# Reshaping a minibinder against a Flammeovirga antioxidant domain protein

A positively charged arginine stands out at this binding site, projecting from a target helix near exposed loop backbone and a hydrophobic patch of isoleucine, leucine and methionine. The target is an alkyl hydroperoxide reductase subunit C/thiol specific antioxidant domain-containing protein from Flammeovirga, and the binder is a 72-residue minibinder. All structures and outcomes here are computed predictions, untested by experiment.

Target sequence: MHFFQNFELRDYNQKVFKFSQLEKQTFLLVFINDVDTLRDQQHLQALKEIYSSLIEQEVQLLLISSLSELKISDKLKKKRFPYPILSDPKRRLSKYLKIEIPQLSLVQRSTVVYQKSFQEIDRFTFMSSPEKHIEFIENLLK

Starting binder: NESDEEELEELERQLRRLRRLYRQYVREVEEDAKLRSEEEVRLNAAEFLRIARMFQDEMAELAIRIEEVRAR

In silico complex, binder last:
């Protein structure tokens, strides 16, 4: 049984997201530690701007934050995004994917690509520049 | 003794990994800065300094622990 079959996270409105729903989907997991730094805000906005292209190609997008649900909600305030923003404060998913730096309790900014049947086909880690992550995604969509 | 040698190997592995990741992070920040205005670099500096301090503090702590194990 794949890790995702029984894995779930809550979004910042405390709604449960069950990863088993993604079994027949192509999806991206995008990891950030916070949601309100300049780089994080640029990342969130850039994902929003390309979201329609993702949906046109039937690619799902999930944003994974290391903050608790309440901290995400407090920092985003009334900003709205068309993709789920999920809370992983114990970094369970990041540890499973080995993108956490455990000595620092810090998740590396990453984009991880899945095809159906939970098959990881690519990943990109670049801690500083959101634009590199958008470029990575746009190259995948070509 | 064997348990000290195993502990030392693990600590040294962790330190080498952190040093590699820190160097990579510094390179990434330098590349990003080339794409930014001076104001954007200044606004991003707090994040860089915070993360760099996290790396530096942990690498220093590991180095101390390694020397403690070697002194046993």
């Amino acid at each position: 049984m794949h890790f995702f079959q029984n894995f779930e996270l809550r979004d910042y409105n405390q709604k449960v997201f069950k990863f088993s729903q993604l079994e027949k989907q192509t999806f991206l997991l995008v990891f950030i530690n916070d949601v309100d730094t300049l780089r994080d805000q640029q990342h969130l906005q850039a994902l929003k701007e390309i979201y329609s292209s993702l949906i046109e190609q039937e690619v799902q997008l999930l944003l994974i934050s290391s903050l608790s649900e309440l901290k995400i909600s407090d920092k985003l305030k009334k900003k709205r995004f068309p993709y789920p923003i999920l809370s992983d404060p114990k970094r369970r998913l990041s540890k499973y994917l080995k993108i956490e730096i455990p000595q620092l309790s810090l998740v590396q900014r990453s984009t991880v690509v899945y095809q159906k049947s939970f098959q990881e086909i690519d990943r990109f880690t670049f801690m500083s520049s959101p634009e590199k992550h958008i470029e990575f995604i746009e190259n995948l969509l070509k | 003794n064997e348990s000290d040698e195993e502990e030392l190997e693990e600590l040294e592995r962790q330190l080498r990994r952190l040093r590699r990741l820190y160097r990579q992070y510094v390179r990434e920040v330098e590349e990003d800065a080339k794409l930014r205005s001076e104001e954007e670099v200044r606004l991003n500096a707090a994040e860089f300094l915070r993360i760099a301090r996290m790396f530096q503090d942990e690498m220093a702590e590991l180095a101390i622990r390694i020397e403690e194990v070697r002194a046993r």

The binder uses two helices joined by a loop. At the start, its Leu21, Tyr25, Met54 and Phe55 cover the patch formed by target Ile101, Leu104, Leu106 and Met127. Binder Glu28 hydrogen-bonds to the backbone of target Met127, while binder Asp32 and Glu47 form salt bridges with the target's Arg39.

Each variant makes its replacements in the template, meaning the best binder so far, beginning with the starting design.

## Glutamate 5 to alanine, aspartate 32 to glutamine

Predicted affinity stays about level, and the template is kept. Both positions are in the first helix, where position 5 makes no lasting target contact. Gln32 still rests on target Ser129 but gives up the hydrogen bond to it and the salt bridge to target Arg39. Removing a negative charge near target Glu131 may offset those losses, as may new hydrogen bonds from binder Glu28 and Asn44.

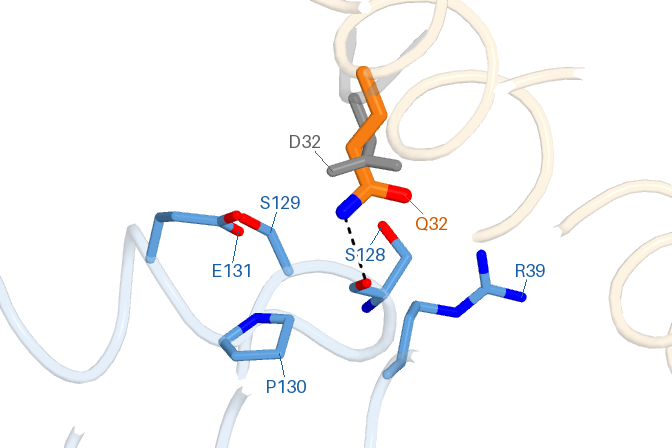
Aspartate 32 (gray) to glutamine (orange), with target Arg39, Ser129 and Glu131 in blue. Only one of the repeated predictions is pictured each time, with dashes for its possible hydrogen bonds; some don't hold up in repeat predictions, and the text doesn't count them.

## Asparagine 44 to aspartate, glutamate 47 to glutamine

This variant is predicted to bind worse and is set aside. The replacements move a negative charge along the second helix. Position 44, already against target Arg39, gains a salt bridge to it, while position 47 loses its own and only grazes the target. The placement of the acid apparently matters, although neither replacement is tested alone.

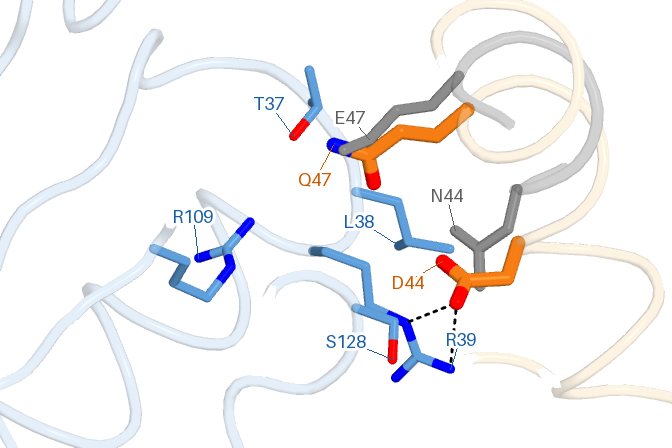
Asparagine 44 to aspartate and glutamate 47 to glutamine, with target Thr37, Leu38 and Arg39.

## Leucine 21 to valine, isoleucine 51 to glutamine

Predicted affinity falls sharply, and no reliable complex emerges. In the template, which stays, Leu21 on the first helix lies against target Ile101, and Ile51 on the second brushes target Leu106 and Met127. Shortening one side chain and making the other polar may leave this hydrophobic patch poorly covered.

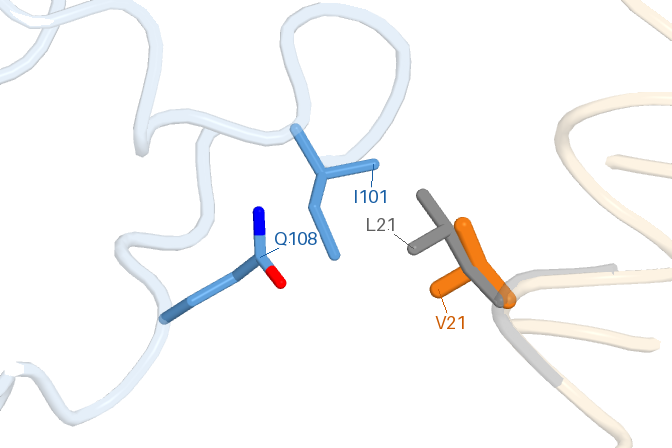
Leucine 21 to valine, overlaid on the template's pose, with target Ile101 and Gln108.

## Leucine 21 to isoleucine, asparagine 44 to valine

The variant is predicted to bind better and becomes the template. Ile21 keeps the contact with target Ile101 and also reaches target Gln108, while Val44 lies against target Arg39 as the asparagine did. Binder Arg17 gains a hydrogen bond to the backbone of target Glu100. Better nonpolar fit may outweigh the loss of binder Glu47's salt bridge and binder Asp32's hydrogen bond.

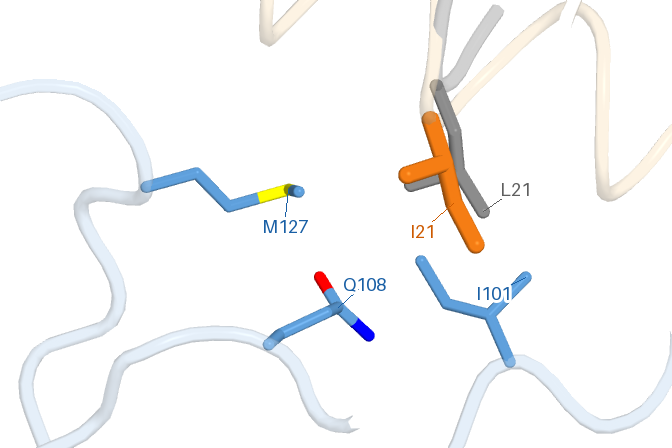
Leucine 21 to isoleucine, with target Ile101, Gln108 and Met127.

## Glutamate 10 to aspartate, isoleucine 21 to leucine

Little changes in predicted affinity, so the template retains Glu10 and Ile21. Position 10, on the first helix, has no stable target partner. The restored leucine touches target Ile101 but not Gln108, and binder Phe55 slips off that same isoleucine. Since reverting position 21 costs so little, Val44 may account for much of the preceding gain.

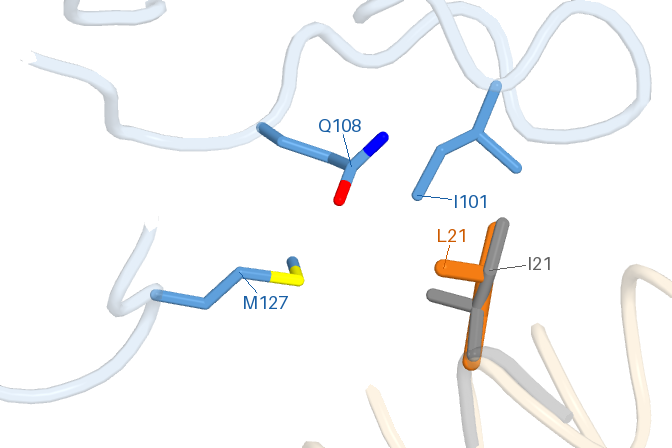
Isoleucine 21 to leucine, with target Ile101, Gln108 and Met127.

## Arginine 17 to asparagine, tyrosine 25 to aspartate

Predicted affinity falls, and both first-helix replacements are dropped. The shorter Asn17 loses the hydrogen bond to the backbone of target Glu100. Tyr25 spans target Met127 and Ser128, whereas Asp25 meets only the methionine. A small charged group is probably a poor substitute for an aromatic ring beside that nonpolar side chain, though either replacement could be responsible.

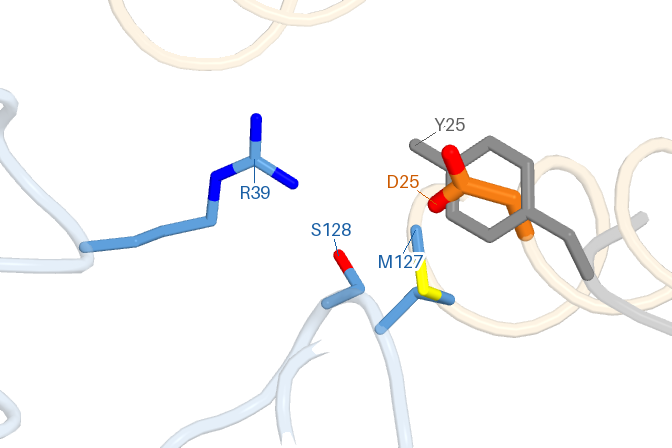
Tyrosine 25 to aspartate, with target Arg39, Met127 and Ser128.

## Aspartate 32 to leucine, phenylalanine 55 to leucine

With this pair the binder is predicted to bind worse, so the template stands. Position 32 only skims the target before and after. Phe55, on the second helix, spans target Ile101, Leu104 and Met127, but Leu55 reaches only Leu104, and neighbouring Met54 loses target Leu106. Thinner coverage of the hydrophobic patch is the likely cost.

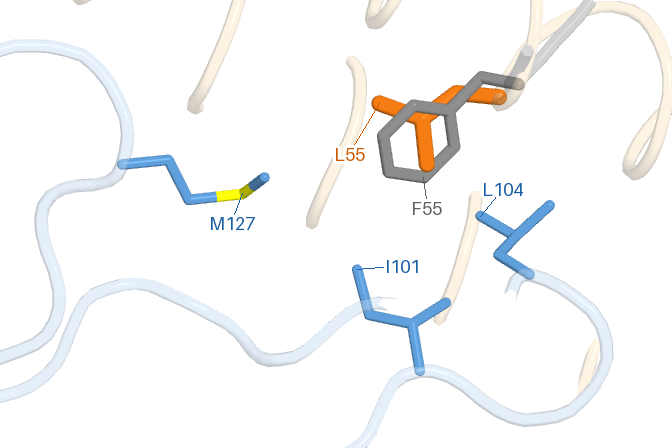
Phenylalanine 55 to leucine, with target Ile101, Leu104 and Met127.

## Glutamate 47 to glutamine, phenylalanine 55 to tyrosine

This variant is predicted to bind far worse and is discarded, with no dependable placement on the target. In this template Glu47 only brushes target Thr37 and Arg39, while Phe55 sits among the target's hydrophobic side chains. Tyrosine could bury a hydroxyl there without a partner, but the lost charge at 47 may also contribute.

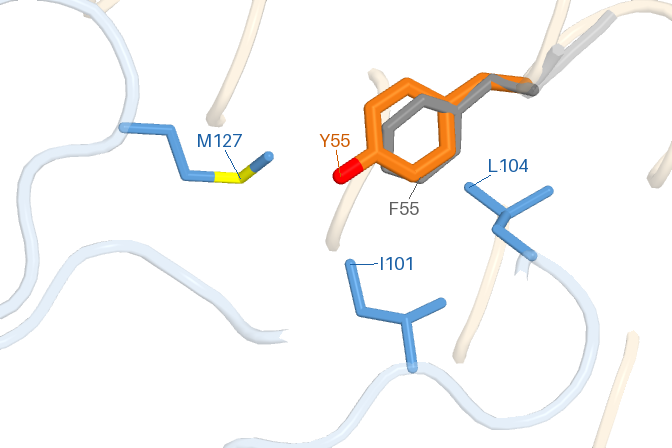
Phenylalanine 55 to tyrosine, overlaid on the template's pose, with target Ile101, Leu104 and Met127.

## Phenylalanine 48 to tryptophan, isoleucine 51 to glutamate

Predicted affinity rises, and both second-helix replacements enter the template. Phe48 has no persistent target contact, whereas Trp48 lies against target Arg39 and hydrogen-bonds to the backbone of target Ser128, something its ring NH makes possible. Ile51 merely grazes target Met127, while Glu51 forms a salt bridge with target Arg39.

Binder Glu47 also settles against target Leu38 and bonds to its backbone. An aromatic face and a nearby carboxylate both suit arginine's flat, positive end, which plausibly explains the gain, though their shares cannot be separated.

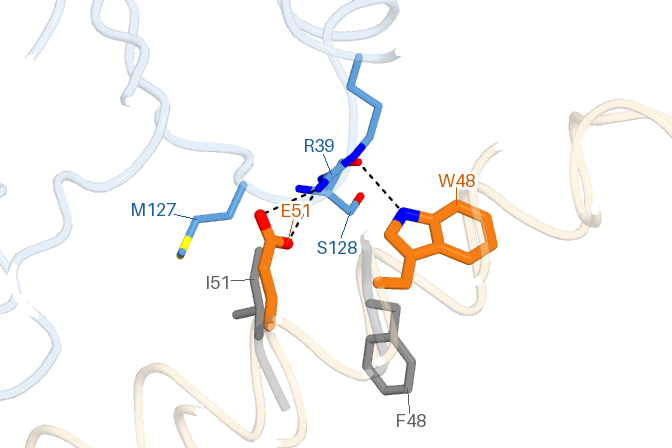
Phenylalanine 48 to tryptophan and isoleucine 51 to glutamate, with target Arg39, Met127 and Ser128.

## Isoleucine 21 to lysine, leucine 35 to aspartate

A steep fall in predicted affinity leaves the template unchanged, and the variant's binding mode is uncertain. Both replacements put charges at nonpolar first-helix positions. Ile21 rests on target Ile101, while Leu35 only skims target Lys132. Forcing lysine against a hydrophobic partner seems the likelier problem.

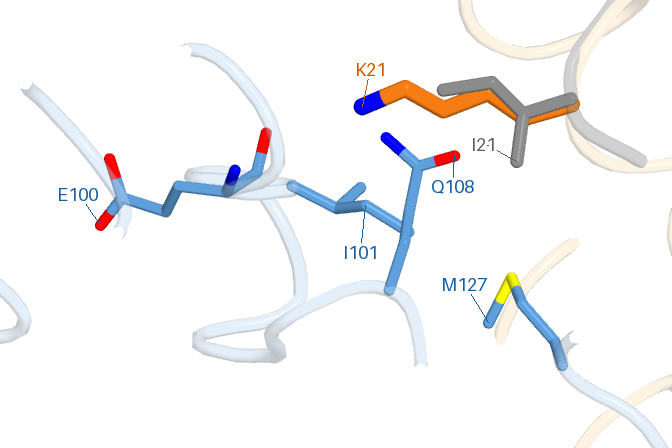
Isoleucine 21 to lysine, overlaid on the template's pose, with target Glu100, Ile101 and Met127.

## Alanine 46 to glycine, isoleucine 64 to arginine

The variant is predicted to bind about as well as the template and is not adopted. Neither second-helix position holds a steady contact with the target, before or after. That may explain why even a flexible glycine and a new charge are tolerated.

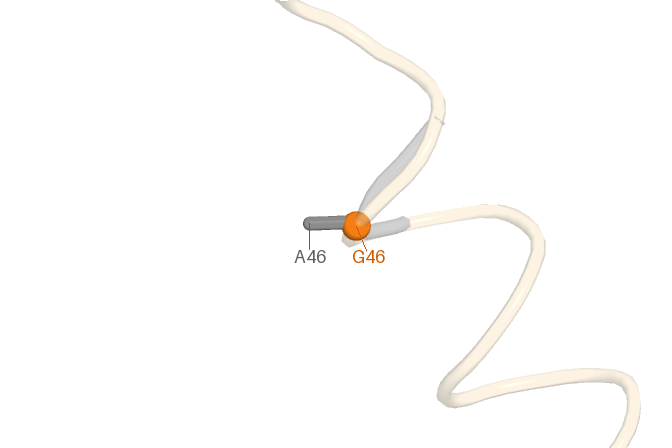
Alanine 46 to glycine, with no target residue close enough to draw.

## Glutamate 28 to arginine, arginine 36 to phenylalanine

Predicted affinity falls a long way, with no trustworthy bound structure, and neither replacement is kept. Glu28, on the first helix, lies against target Phe126 and hydrogen-bonds to the backbone of target Met127 and Ser128. Arginine's side chain cannot accept hydrogen bonds as a carboxylate does, so it probably breaks this attachment. Arg36, in the binder's loop, has only glancing contacts to lose.

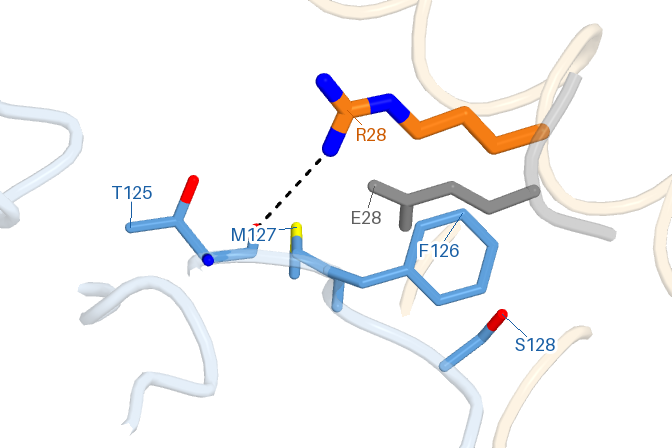
Glutamate 28 to arginine, with target Phe126, Met127 and Ser128.

## Arginine 36 to histidine, glutamate 58 to lysine

Predicted affinity is essentially unchanged, as is the template. His36 trades the arginine's glancing contacts for a hydrogen bond to target Glu131, while binder Gln14 loses its bond to target Gln103. On the second helix, Lys58 lies against target Gln103 and Leu104 just as glutamate does, suggesting that reach matters more than charge there.

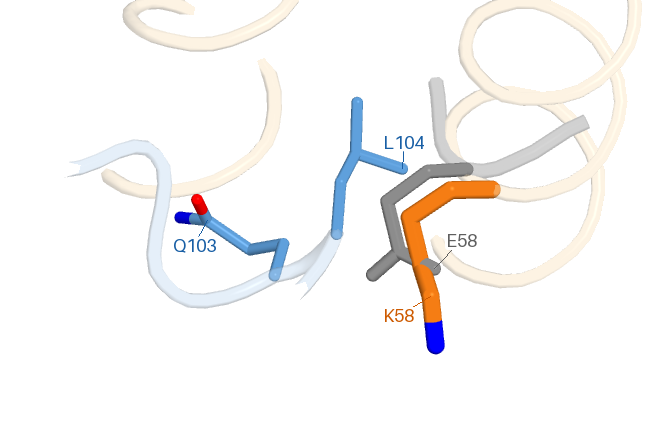
Glutamate 58 to lysine, with target Gln103 and Leu104.

## Leucine 35 to glutamine, glutamate 51 to histidine

This combination is predicted to bind worse and is not carried forward. Gln35 loses a faint contact with target Lys132. His51 gives up the salt bridge to target Arg39 and only brushes target Leu106, while binder Glu47 lets go of target Leu38. Binder Asp32 now pairs with the arginine, apparently without making up the difference.

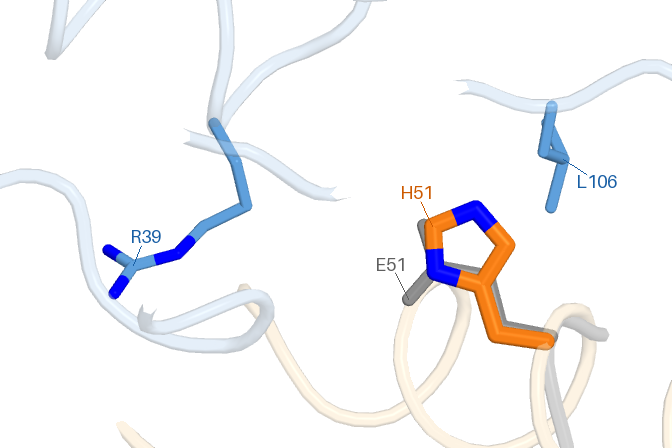
Glutamate 51 to histidine, with target Arg39 and Leu106.

## Leucine 18 to phenylalanine, glutamate 28 to tyrosine

The variant is predicted to bind much worse and cannot be placed with confidence, so the template holds. Leu18, on the first helix, touches target Leu104, where a larger ring might crowd the interface. Tyr28 removes the carboxylate that engages the backbone of target Met127 and Ser128. As with arginine at 28, losing that fit is a plausible cause.

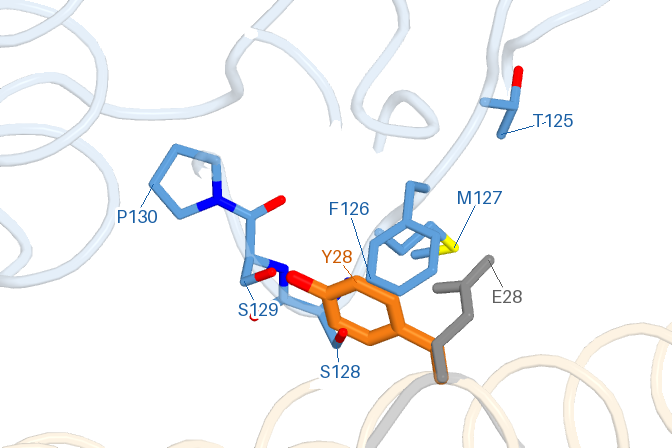
Glutamate 28 to tyrosine, overlaid on the template's pose, with target Phe126, Met127 and Ser128.

## Arginine 36 to phenylalanine, glutamate 58 to aspartate

Here predicted affinity falls, and the pair is dropped. Phe36 gains a contact with target Glu131, but the shorter Asp58 keeps only target Leu104 and no longer reaches target Gln103, which also loses its hydrogen bond with binder Gln14. Because Phe36 still allows a defined complex here, Arg28 is the likelier cause of the earlier collapse in which both appear.

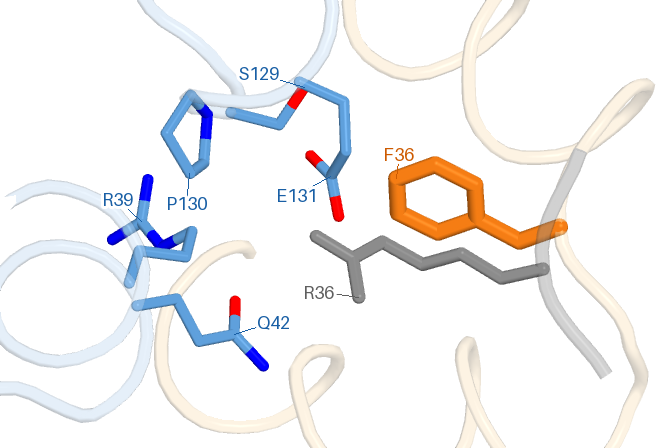
Arginine 36 to phenylalanine, with target Gln42, Pro130 and Glu131.

## Aspartate 32 to asparagine, glutamate 47 to glutamine

Predicted affinity falls steeply, leaving no credible complex, and the template is retained. Asp32 rests on target Ser129. Glu47 now lies against target Thr37 and Leu38, bonds to the backbone of target Leu38 and Arg39, and pairs with that arginine's charge. The amides preserve size, so lost charge is the probable cause, more likely at 47, since the starting design tolerates glutamine at 32.

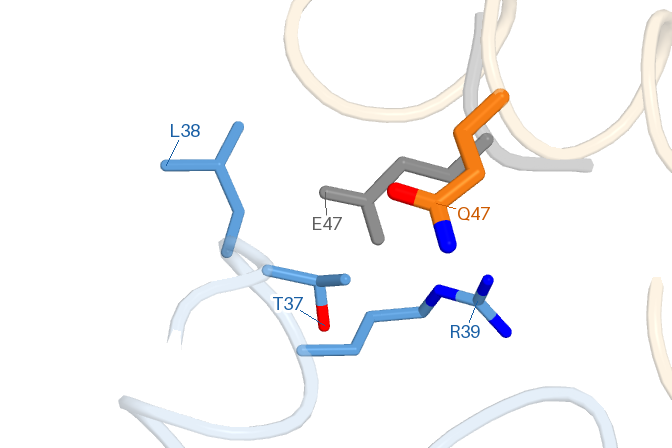
Glutamate 47 to glutamine, overlaid on the template's pose, with target Thr37, Leu38 and Arg39.

## Glutamate 47 to lysine, glutamate 51 to isoleucine

This variant is predicted to bind far worse and is set aside, its bound arrangement unresolved. Both template glutamates form salt bridges with target Arg39. Isoleucine restores the starting residue at 51, which earlier templates accommodate, so the size of the loss suggests an added penalty from Lys47 facing the arginine's like charge.

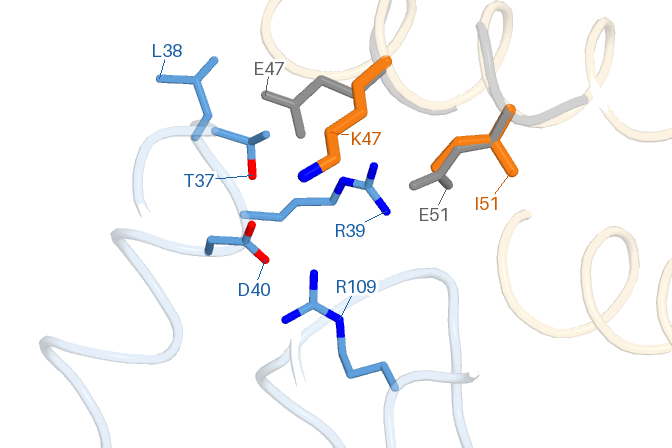
Glutamate 47 to lysine and glutamate 51 to isoleucine, overlaid on the template's pose, with target Thr37, Leu38 and Arg39.

## The final design and what the target wants

The best design overall combines leucine 21 to isoleucine, asparagine 44 to valine, phenylalanine 48 to tryptophan and isoleucine 51 to glutamate. It is predicted to bind better than the start, with a confidently modelled interface.

Final binder: NESDEEELEELERQLRRLRRIYRQYVREVEEDAKLRSEEEVRLVAAEWLREARMFQDEMAELAIRIEEVRAR

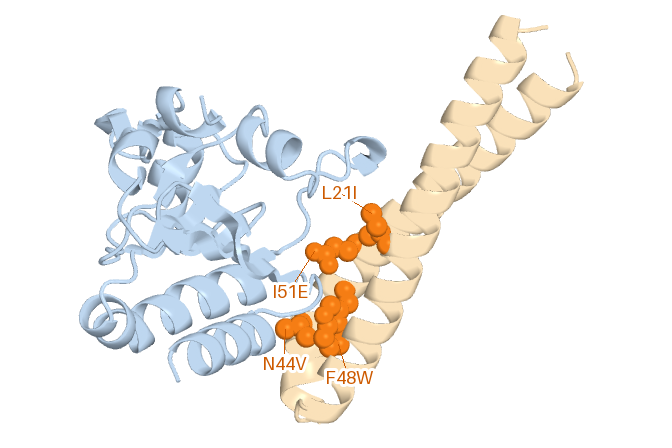
The final complex, with the target pale blue, the binder pale orange and side chains that differ from the start as orange spheres.

The predictions favor surrounding target Arg39 with glutamates at binder positions 47 and 51, tryptophan at 48 and valine at 44. They also favor glutamate at 28, facing the backbone of target Met127 and Ser128. The target's hydrophobic patch is best served by isoleucine or leucine at 21, tyrosine at 25 and phenylalanine at 55, with a long side chain of either charge at 58.

The changes to avoid are removing the acids at 28, 47 or 51, putting charge at 21 or 25, and shrinking Phe55 or adding a hydroxyl to it. Replacements away from the interface appear to offer little. Because every variant changes two positions, each of these single-position preferences remains an inference.